# A minibinder against an Rrf2 family regulator

The target was a bacterial transcriptional regulator of the Rrf2 family. The site was a mostly helical surface that mixed hydrophobic and basic side chains.

Target sequence: MISQKAKYALRALVALTKIPAGESLMISEISRGQAIPKKFLEQILLELKRAGIVMSRRGRLGGYVLLRAPEQVTFGEVLRLIDGPIAPLPCLSKIAYRRCVDCAEESSCEIRHVFARVTIATREVLDRTTLADAVVANDVLV

Starting binder, 92 residues: LSEEVIRYRDRLYALADRIEAELKRRNPGFDKFRLADRLQERFEALMGQLDAPIEPDYELLARDPEALSDEELEDLFIEAMGRAGRIEQRMQ

Structure prediction before any mutation:
């Protein structure tokens, strides 16, 4: 469900969250440390910069930093930026033509209601989870 | 790393750029991130060989993107990006 591009973007942002205040990461440092192909990372960082999530610096302190506080950047907003609307429901229309001759809507509604609840729960978790939250690891399994 | 290897890396990136441009010319909807999973696999395989000598492959660099099929272009993009990435890891 989450694209490789979104995984790269989130890994880059988490790496930027972990650096000490006043420091930055060069693109090569992010690429190496997170195992992200450099050409992909270049485009991802440009998109994040255009969205106002990161900024670049020049000189000896050159590299990338978060522009917004990590407590204010959610996983949900990053995923929407990179992949668009969060996780569409599993699409049944690609395979099924018509499941029920008489009232397909009622049959589909029952299944779609379950998937709608999954989607809502997914959005709620992602929209409440910040970059700062991701860095504070919990020992709770699952 | 020698200046020859650094110039080789730069030429690998230039080749990858030309391949992307050709794929976009053939299909304006082309998105290189479609290749991301395959590139990640290739990159990880090359990281397992990080200590091996870097021997520039000038036949690979001499390939003409306009003469290749879409599948060949994608394979070459992945290889060029993966080899450049291995060089980047050695430059630390």
């Amino acid at each position: 469900m989450i694209s490789q591009k979104a995984k790269y973007a989130l890994r880059a942002l988490v790496a930027l969250t972990k650096i000490p205040a006043g420091e930055s990461l060069m693109i090569s440092e992010i690429s190496r440390g997170q195992a992200i192909p450099k050409k992909f990372l270049e485009q991802i960082l440009l998109e994040l910069k255009r969205a106002g999530i990161v900024m670049s610096r020049r000189g000896r302190l050159g590299g990338y930093v978060l522009l917004r506080a990590p407590e204010q950047v959610t996983f949900g907003e990053v995923l929407r930026l990179i992949d668009g609307p969060i996780a569409p429901l599993p699409c049944l229309s690609k395979i099924a033509y018509r499941r029920c001759v008489d009232c397909a809507e009622e049959s589909s509604c029952e299944i779609r209601h379950v998937f709608a609840r999954v989607t809502i729960a997914t959005r709620e978790v992602l929209d409440r989870t910040t970059l700062a939250d991701a860095v504070v690891a919990n020992d709770v399994l699952v | 790393l020698s200046e020859e290897v650094i110039r080789y890396r730069d030429r690998l990136y230039a080749l990858a750029d030309r391949i992307e441009a050709e794929l976009k010319r053939r299909n304006p909807g082309f998105d290189k991130f479609r290749l991301a999973d395959r590139l990640q696999e290739r990159f990880e395989a090359l990281m397992g060989q990080l200590d091996a000598p870097i021997e520039p492959d000038y036949e690979l660099l001499a390939r003409d993107p306009e003469a290749l099929s879409d599948e060949e272009l994608e394979d070459l993009f992945i290889e060029a990006m993966g080899r450049a990435g291995r060089i980047e890891q050695r430059m630390q």

Binder helix 2 lay across target Pro37, Phe40 and Ile44, helix 1 faced target Lys38 and Lys39, and helix 4 reached from target Phe40 toward Arg32. All structures and effects on binding were computed, and none was tested experimentally. Each design added swaps to the incumbent, the best binder up to that point.

## Helix 1 and the middle of helix 2

Asp10Glu/Leu50Val changed a helix 1 residue and a loop residue, neither in lasting contact with the target. With these swaps, the modeled complex appeared more stable than the starting one, and the design became the incumbent. Neither new side chain engaged the target, and binder Arg9 now sat near the similarly charged target Lys38, so the contacts did not explain the gain.

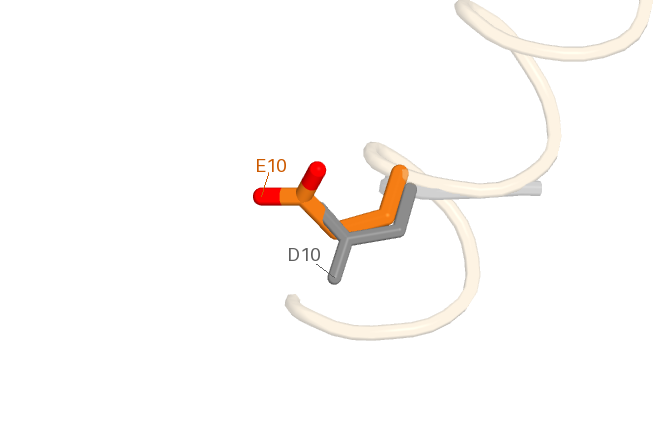
Asp10Glu, with the old side chain gray and the new one orange; target residues, blue in close-ups, were too distant to draw here. In every panel, a dashed line is a polar contact in that particular model; some don't hold up in repeat predictions, and the text doesn't count them.

Arg9Tyr/Ala36Leu replaced that arginine and a helix 2 alanine resting against target Gln4 and Phe40. Relative to the incumbent, it was predicted to bind far worse. No reliable binding position emerged, so neither swap could be singled out.

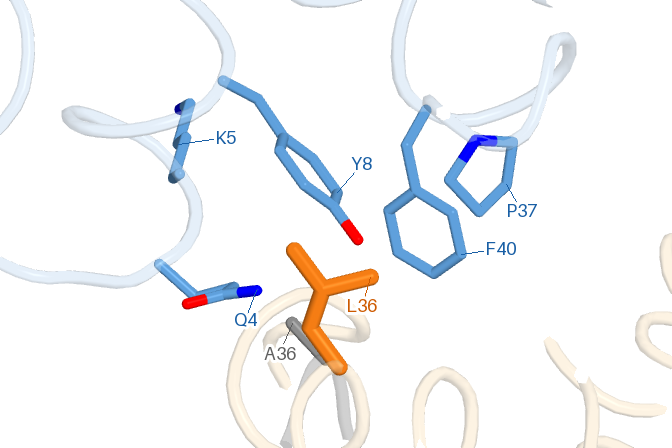
Ala36Leu beside target Gln4, Tyr8, Pro37 and Phe40.

Tyr13Glu/Leu39Pro removed a ring lying along target Lys38 and Lys39 and a leucine touching target Pro37 and Phe40. The computed verdict on binding was strongly unfavorable, and the binder could not be placed with confidence. Proline lacks the backbone NH that a helix uses for hydrogen bonding and may have disrupted helix 2, though the glutamate could also have contributed.

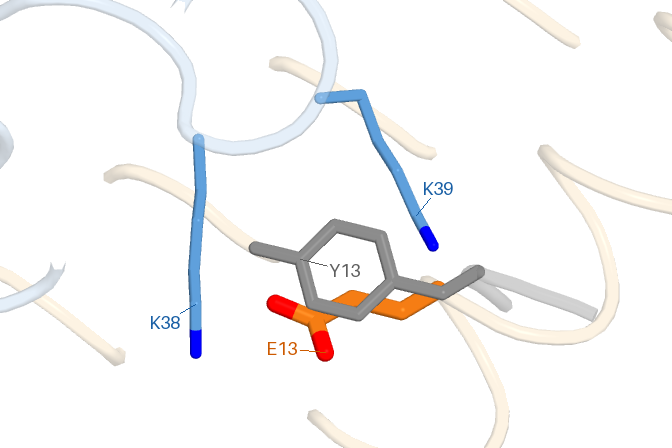
Tyr13Glu with target Lys38 and Lys39.

## The Asp17 salt bridge and the patch around target Phe40

Asp17Gly/Phe33Ile altered the binder's salt bridge to target Lys39 and the ring nestled among target Lys5, Phe40, Gln43 and Ile44. The binder bearing them fell far short of the incumbent in the predictions, and its placement was uncertain. Glycine cannot form the bridge, and isoleucine lacks a broad aromatic face; either loss might have mattered.

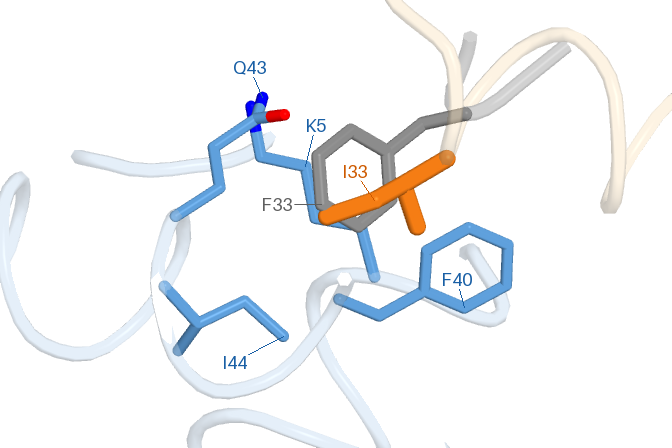
Phe33Ile among target Lys5, Phe40, Gln43 and Ile44.

Asp17Trp/Gln40Phe put aromatic rings in place of the bridge to target Lys39 and a hydrogen bond to target Tyr8. This mutant was classed as sharply reducing predicted affinity. No dependable complex was found, perhaps because neither ring could reproduce the polar interaction it replaced.

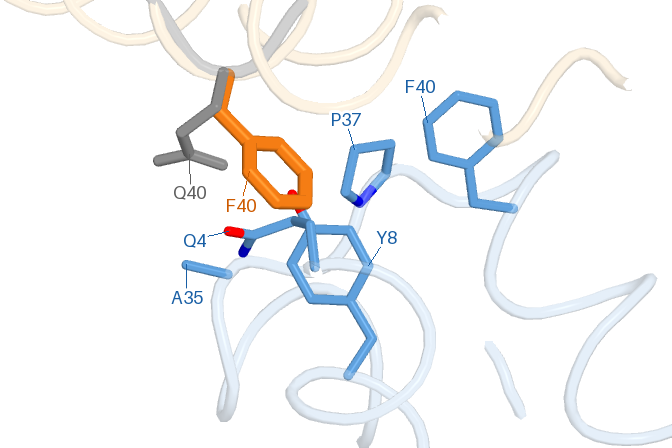
Gln40Phe, overlaid on the earlier pose, with target Gln4, Tyr8, Pro37 and Phe40.

Phe33Val/Gln89Trp shrank the side chain against target Phe40 and Ile44 and enlarged a helix 4 residue that grazed target Ser31, Arg32 and Ala35. Had these swaps gone ahead, the incumbent would have been much the better predicted binder. The variant had no clear docking position. Lost hydrophobic coverage was a plausible cause, as was the tryptophan's bulk.

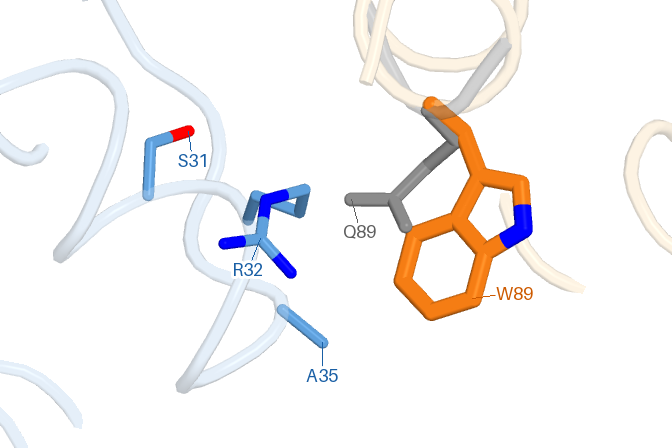
Gln89Trp, overlaid on the earlier pose, with target Ser31, Arg32 and Ala35.

Lys32Glu/Leu39Met changed two helix 2 residues that leaned on target Phe40, the leucine also reaching target Pro37. Carrying them, the modeled complex appeared far less stable than the incumbent's, and its geometry was unreliable. Glutamate offers a ring less hydrocarbon surface than lysine does, which may have hurt, but the methionine's effect could not be separated.

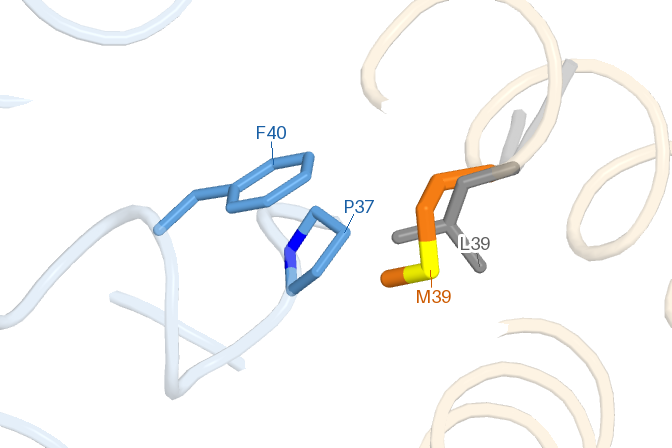
Leu39Met next to target Pro37 and Phe40.

Asp37Asn/Phe77Val neutralized a helix 2 residue that brushed target Gln4 and shortened a helix 4 residue that met target Phe40. Compared with the incumbent, it was expected to bind far worse. Binder Asn37 kept the glancing contact, while Val77 no longer held the target. Binder Phe43 gained target Ala35, and binder Tyr13 lost target Lys38. The missing ring seemed the likelier cause, although it was not tested alone.

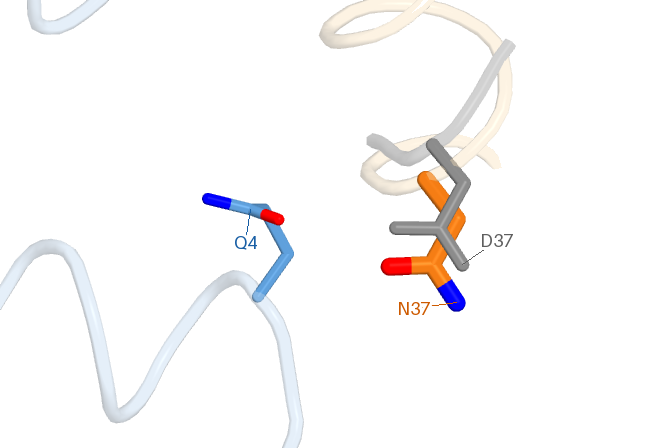
Asp37Asn near target Gln4.

Phe33Val/Gln40Ile replaced the ring beside target Phe40 and Ile44 and the amide bonded to target Tyr8. For this pair, the predicted verdict was heavily unfavorable, with no convincing bound arrangement. Besides removing those groups, the swaps introduced beta-branched residues, which suit helices poorly and could have weakened helix 2.

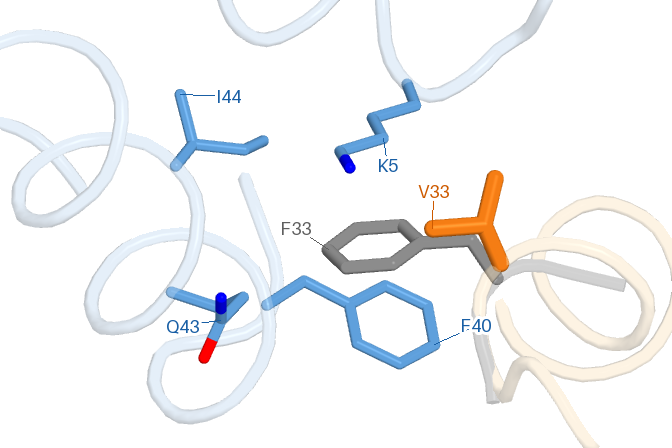
Phe33Val, overlaid on the earlier pose, with target Lys5, Phe40, Gln43 and Ile44.

Asp17Asn/Ala45Glu took the charge from the partner of target Lys39 and added one at a helix 2 position outside the interface. In the calculations, this binder underperformed the incumbent by a wide margin and found no well-defined position. Asparagine is close to aspartate in shape, which suggested that the charge mattered, though binder Glu45 could not be ruled out.

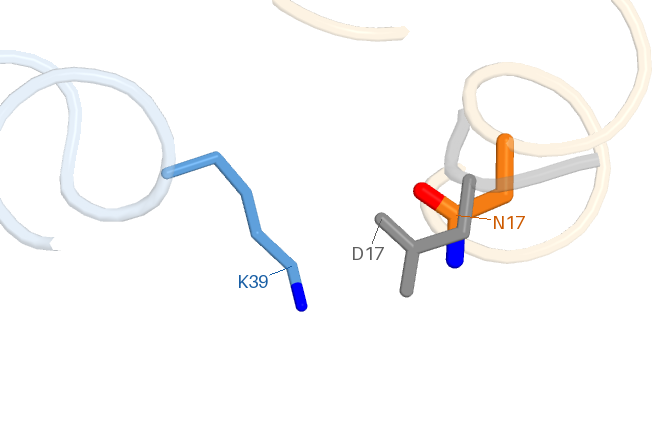
Asp17Asn with target Lys39.

Ala36Glu/Leu39Ala changed the alanine touching target Gln4 and Phe40 and the leucine touching target Pro37 and Phe40. The prediction classed it as strongly affinity-reducing and left the mode of binding unresolved. Placing a carboxylate by the target's ring while trimming nearby hydrocarbon may have made this face too polar.

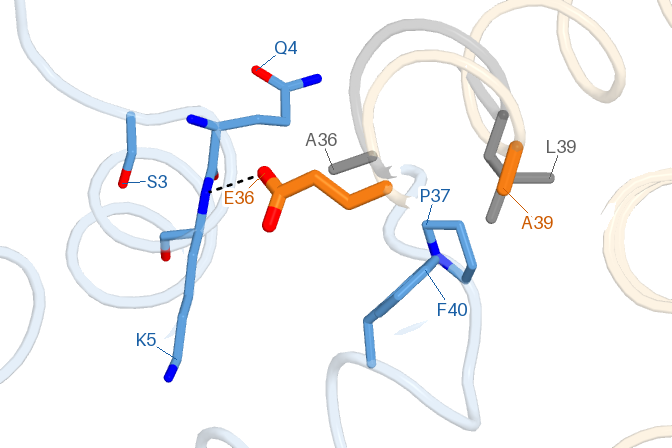
Ala36Glu/Leu39Ala facing target Gln4, Lys5, Pro37 and Phe40.

Lys32Pro/Ala36Leu replaced two neighbors of target Phe40, the alanine also contacting target Gln4. If adopted, it was expected to leave the incumbent by far the better binder. No trustworthy complex was obtained. Proline might have distorted helix 2, but the leucine had also appeared in an earlier losing pair, so the cause stayed open.

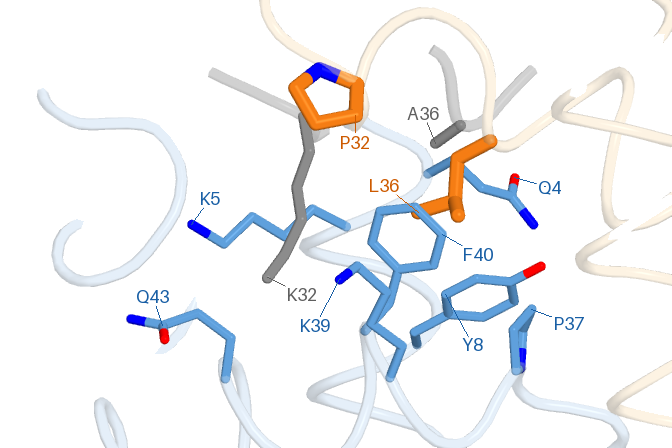
Lys32Pro/Ala36Leu with target Gln4, Lys39, Phe40 and Gln43.

Asp17Tyr/Asp37Gln removed the acid paired with target Lys39 and another that skimmed target Gln4. With both swaps, the computed complex looked much less stable than the incumbent's, and its arrangement was in doubt. Every replacement of binder Asp17 had accompanied a large loss, which pointed to the salt bridge, although each came with a second swap.

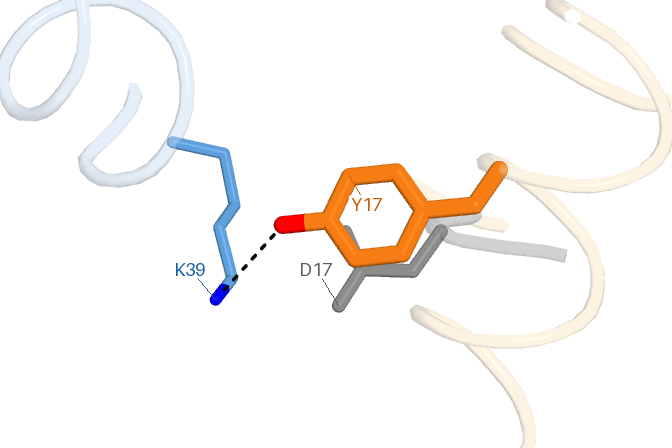
Asp17Tyr beside target Lys39.

## Helices 1 and 2 around target Lys39 and Phe40

Lys32Met/Leu39Lys exchanged the lysine on target Phe40 for an uncharged chain, and the leucine on target Pro37 and Phe40 for a charged one. Relative to the incumbent, it was predicted to bind far better, and both swaps were kept.

The binder shifted, with its Met32 settling against target Lys39, Phe40 and Gln43 and its own Lys39 making no lasting contact. Binder Tyr13 gained target Pro37 and a hydrogen bond to the backbone of target Lys38, while binder Arg9 moved from near that lysine to target Arg32. Binder Ala36 lost target Gln4, and binder Gln40 lost its bond to target Tyr8. Flexible, nonpolar methionine plausibly suited the target's ring and the hydrocarbon stems around it, but either swap could have driven the shift.

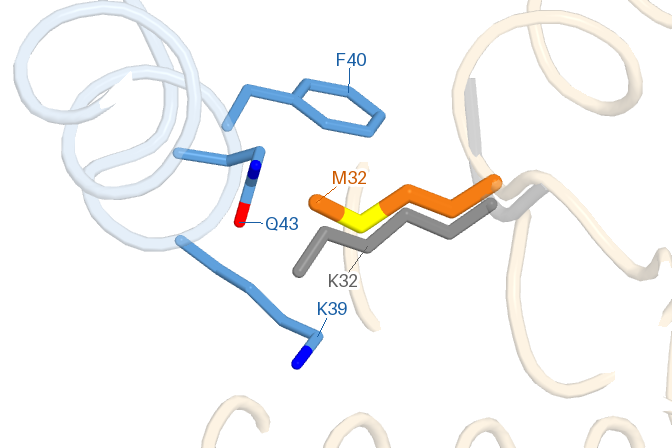
Lys32Met among target Lys39, Phe40 and Gln43.

Ala16Ser/Phe33Val changed a helix 1 alanine against target Lys39 and the ring contacting target Lys5, Phe40, Gln43 and Ile44. Here the modeled verdict on binding was very unfavorable. Binder Val33 kept the same neighbors, Ser16 only grazed the target lysine, and Tyr13 lost its recent gains. Binder Asp31 formed a salt bridge with target Lys5 and a hydrogen bond with target Gln43, but approached the acidic target Glu47. Valine may have reached the patch without filling it, and serine may have loosened helix 1's fit.

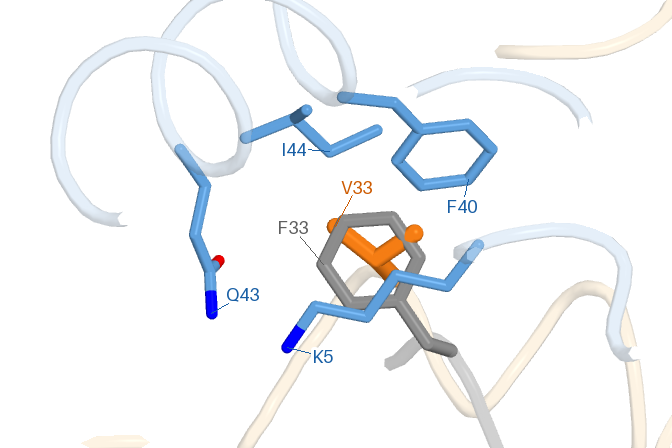
Phe33Val with target Lys5, Phe40, Gln43 and Ile44.

Tyr13Arg/Ala36Leu replaced the tyrosine that spanned target Pro37, Lys38 and Lys39 and bonded to the backbone there, along with the alanine on target Phe40. The resulting binder outperformed the incumbent in the predictions and succeeded it.

Binder Arg13 formed a salt bridge with target Glu42 and lay along target Lys39 despite their like charges. Binder Leu36 covered target Gln4 and Phe40, and binder Gln40 met and hydrogen-bonded to the same Gln4. Binder Met81 gained target Pro37, while binder Phe43 and Met91 lost their packing against target Tyr8 and Arg32, respectively. Binder Arg9 also left that arginine's vicinity. The new bridge and fuller packing could both have helped. Leu36 had featured in two losing designs, so its value may have depended on the shifted pose or on its partner swap.

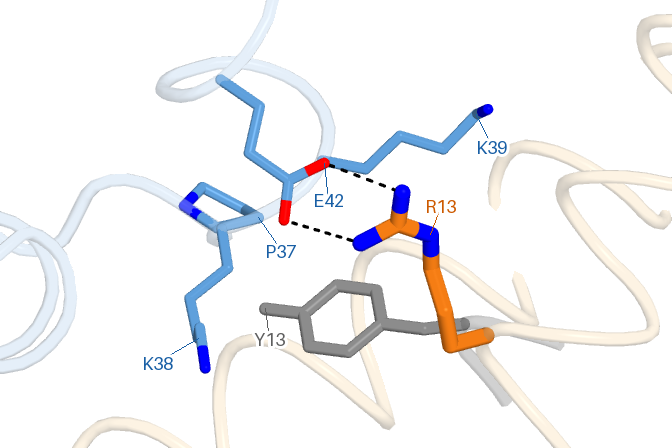
Tyr13Arg with target Pro37, Lys38, Lys39 and Glu42.

## Helix 4 and the target loop

Met47Val/Phe77Leu shortened a helix 2 side chain on target Ala35 and Pro37 and removed the helix 4 ring on target Lys39 and Phe40. The mutant was classed as lowering predicted affinity and was dropped. Neither new residue kept a steady hold, and binder Met81 lost target Pro37. Both replacements were hydrophobic, so insufficient reach was the likely problem.

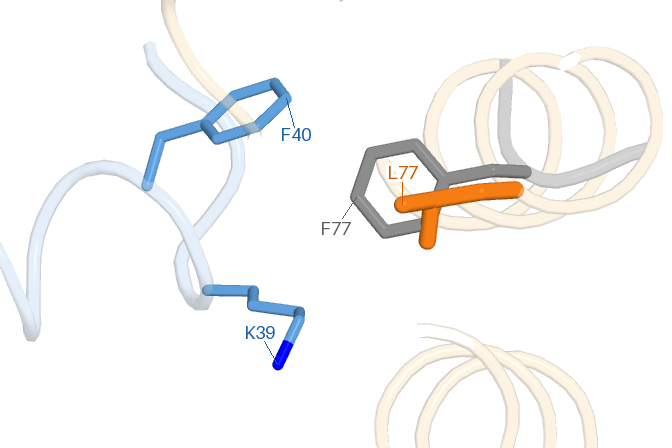
Phe77Leu near target Lys39 and Phe40.

Phe33Asp/Gln89Glu put acids in place of the ring by target Phe40 and Ile44 and a glutamine that now touched target Ala35 and hydrogen-bonded to the backbone of target Ser31. Had it gone ahead, the incumbent would have remained far stronger in predicted binding. The variant could not be docked reliably. Burying aspartate was probably costly, and charged glutamate cannot donate a side-chain hydrogen bond as glutamine can.

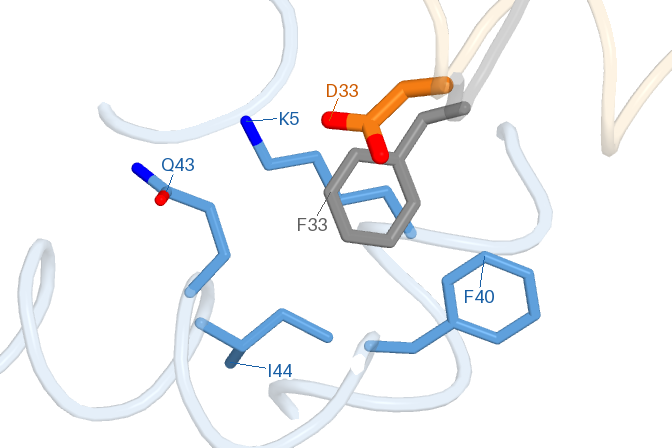
Phe33Asp, overlaid on the earlier pose, with target Lys5, Phe40, Gln43 and Ile44.

Glu88Tyr/Gln89Leu replaced the helix 4 residues hydrogen-bonded to the target backbone at Lys38 and Ser31, respectively. Carrying these swaps, the modeled complex appeared far less stable than the incumbent's, and no credible binding position was found. Losing the polar contacts may have released this end of the helix, though the swaps were not separated.

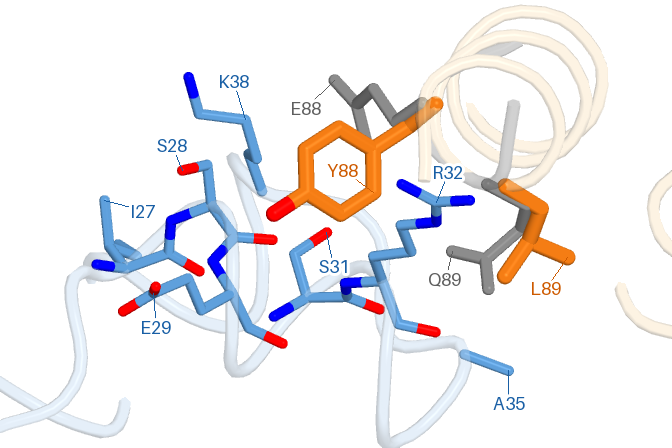
Glu88Tyr/Gln89Leu, overlaid on the earlier pose, with target Ser31, Arg32, Ala35 and Lys38.

## The whole interface

The best design combined Asp10Glu/Leu50Val, Lys32Met/Leu39Lys and Tyr13Arg/Ala36Leu. It was predicted to bind far better than the starting binder, with a confidently modeled interface.

Final sequence: LSEEVIRYRERLRALADRIEAELKRRNPGFDMFRLLDRKQERFEALMGQVDAPIEPDYELLARDPEALSDEELEDLFIEAMGRAGRIEQRMQ

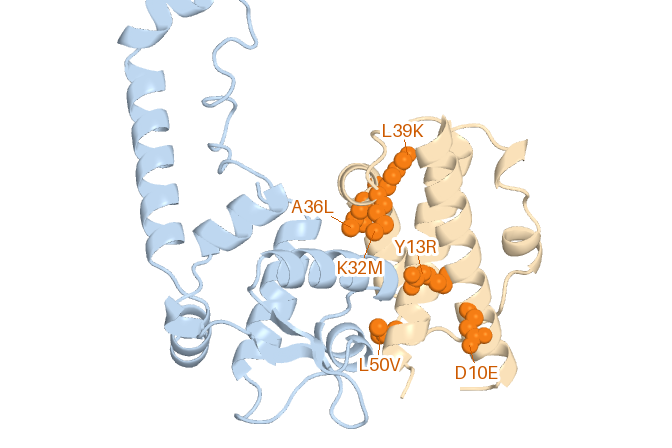
The final complex, with the target pale blue, the binder pale orange and side chains that differ from the start as orange spheres.

The predictions favored substantial hydrophobic side chains around target Phe40: phenylalanines at binder positions 33 and 77, joined by Met32, Leu36, Phe43 and Met81, with Met47 reaching the adjacent target loop. Around this core they favored specific polar partners. Binder Asp17 and Glu20 paired with target Lys39, which also lay against binder Ala16, and binder Arg13 paired with target Glu42. Binder Glu88 and Gln89 bonded to the target backbone. Binder position 39 did not need to stay hydrophobic, at least alongside Met32.

Because the swaps came in pairs, the preferences at single positions remained inferences. On that footing, the predictions argued against shrinking either key phenylalanine, removing the charge of Asp17, giving up the polar pair on helix 4, or putting proline in helix 2 or acids at binder positions 32, 33 and 36.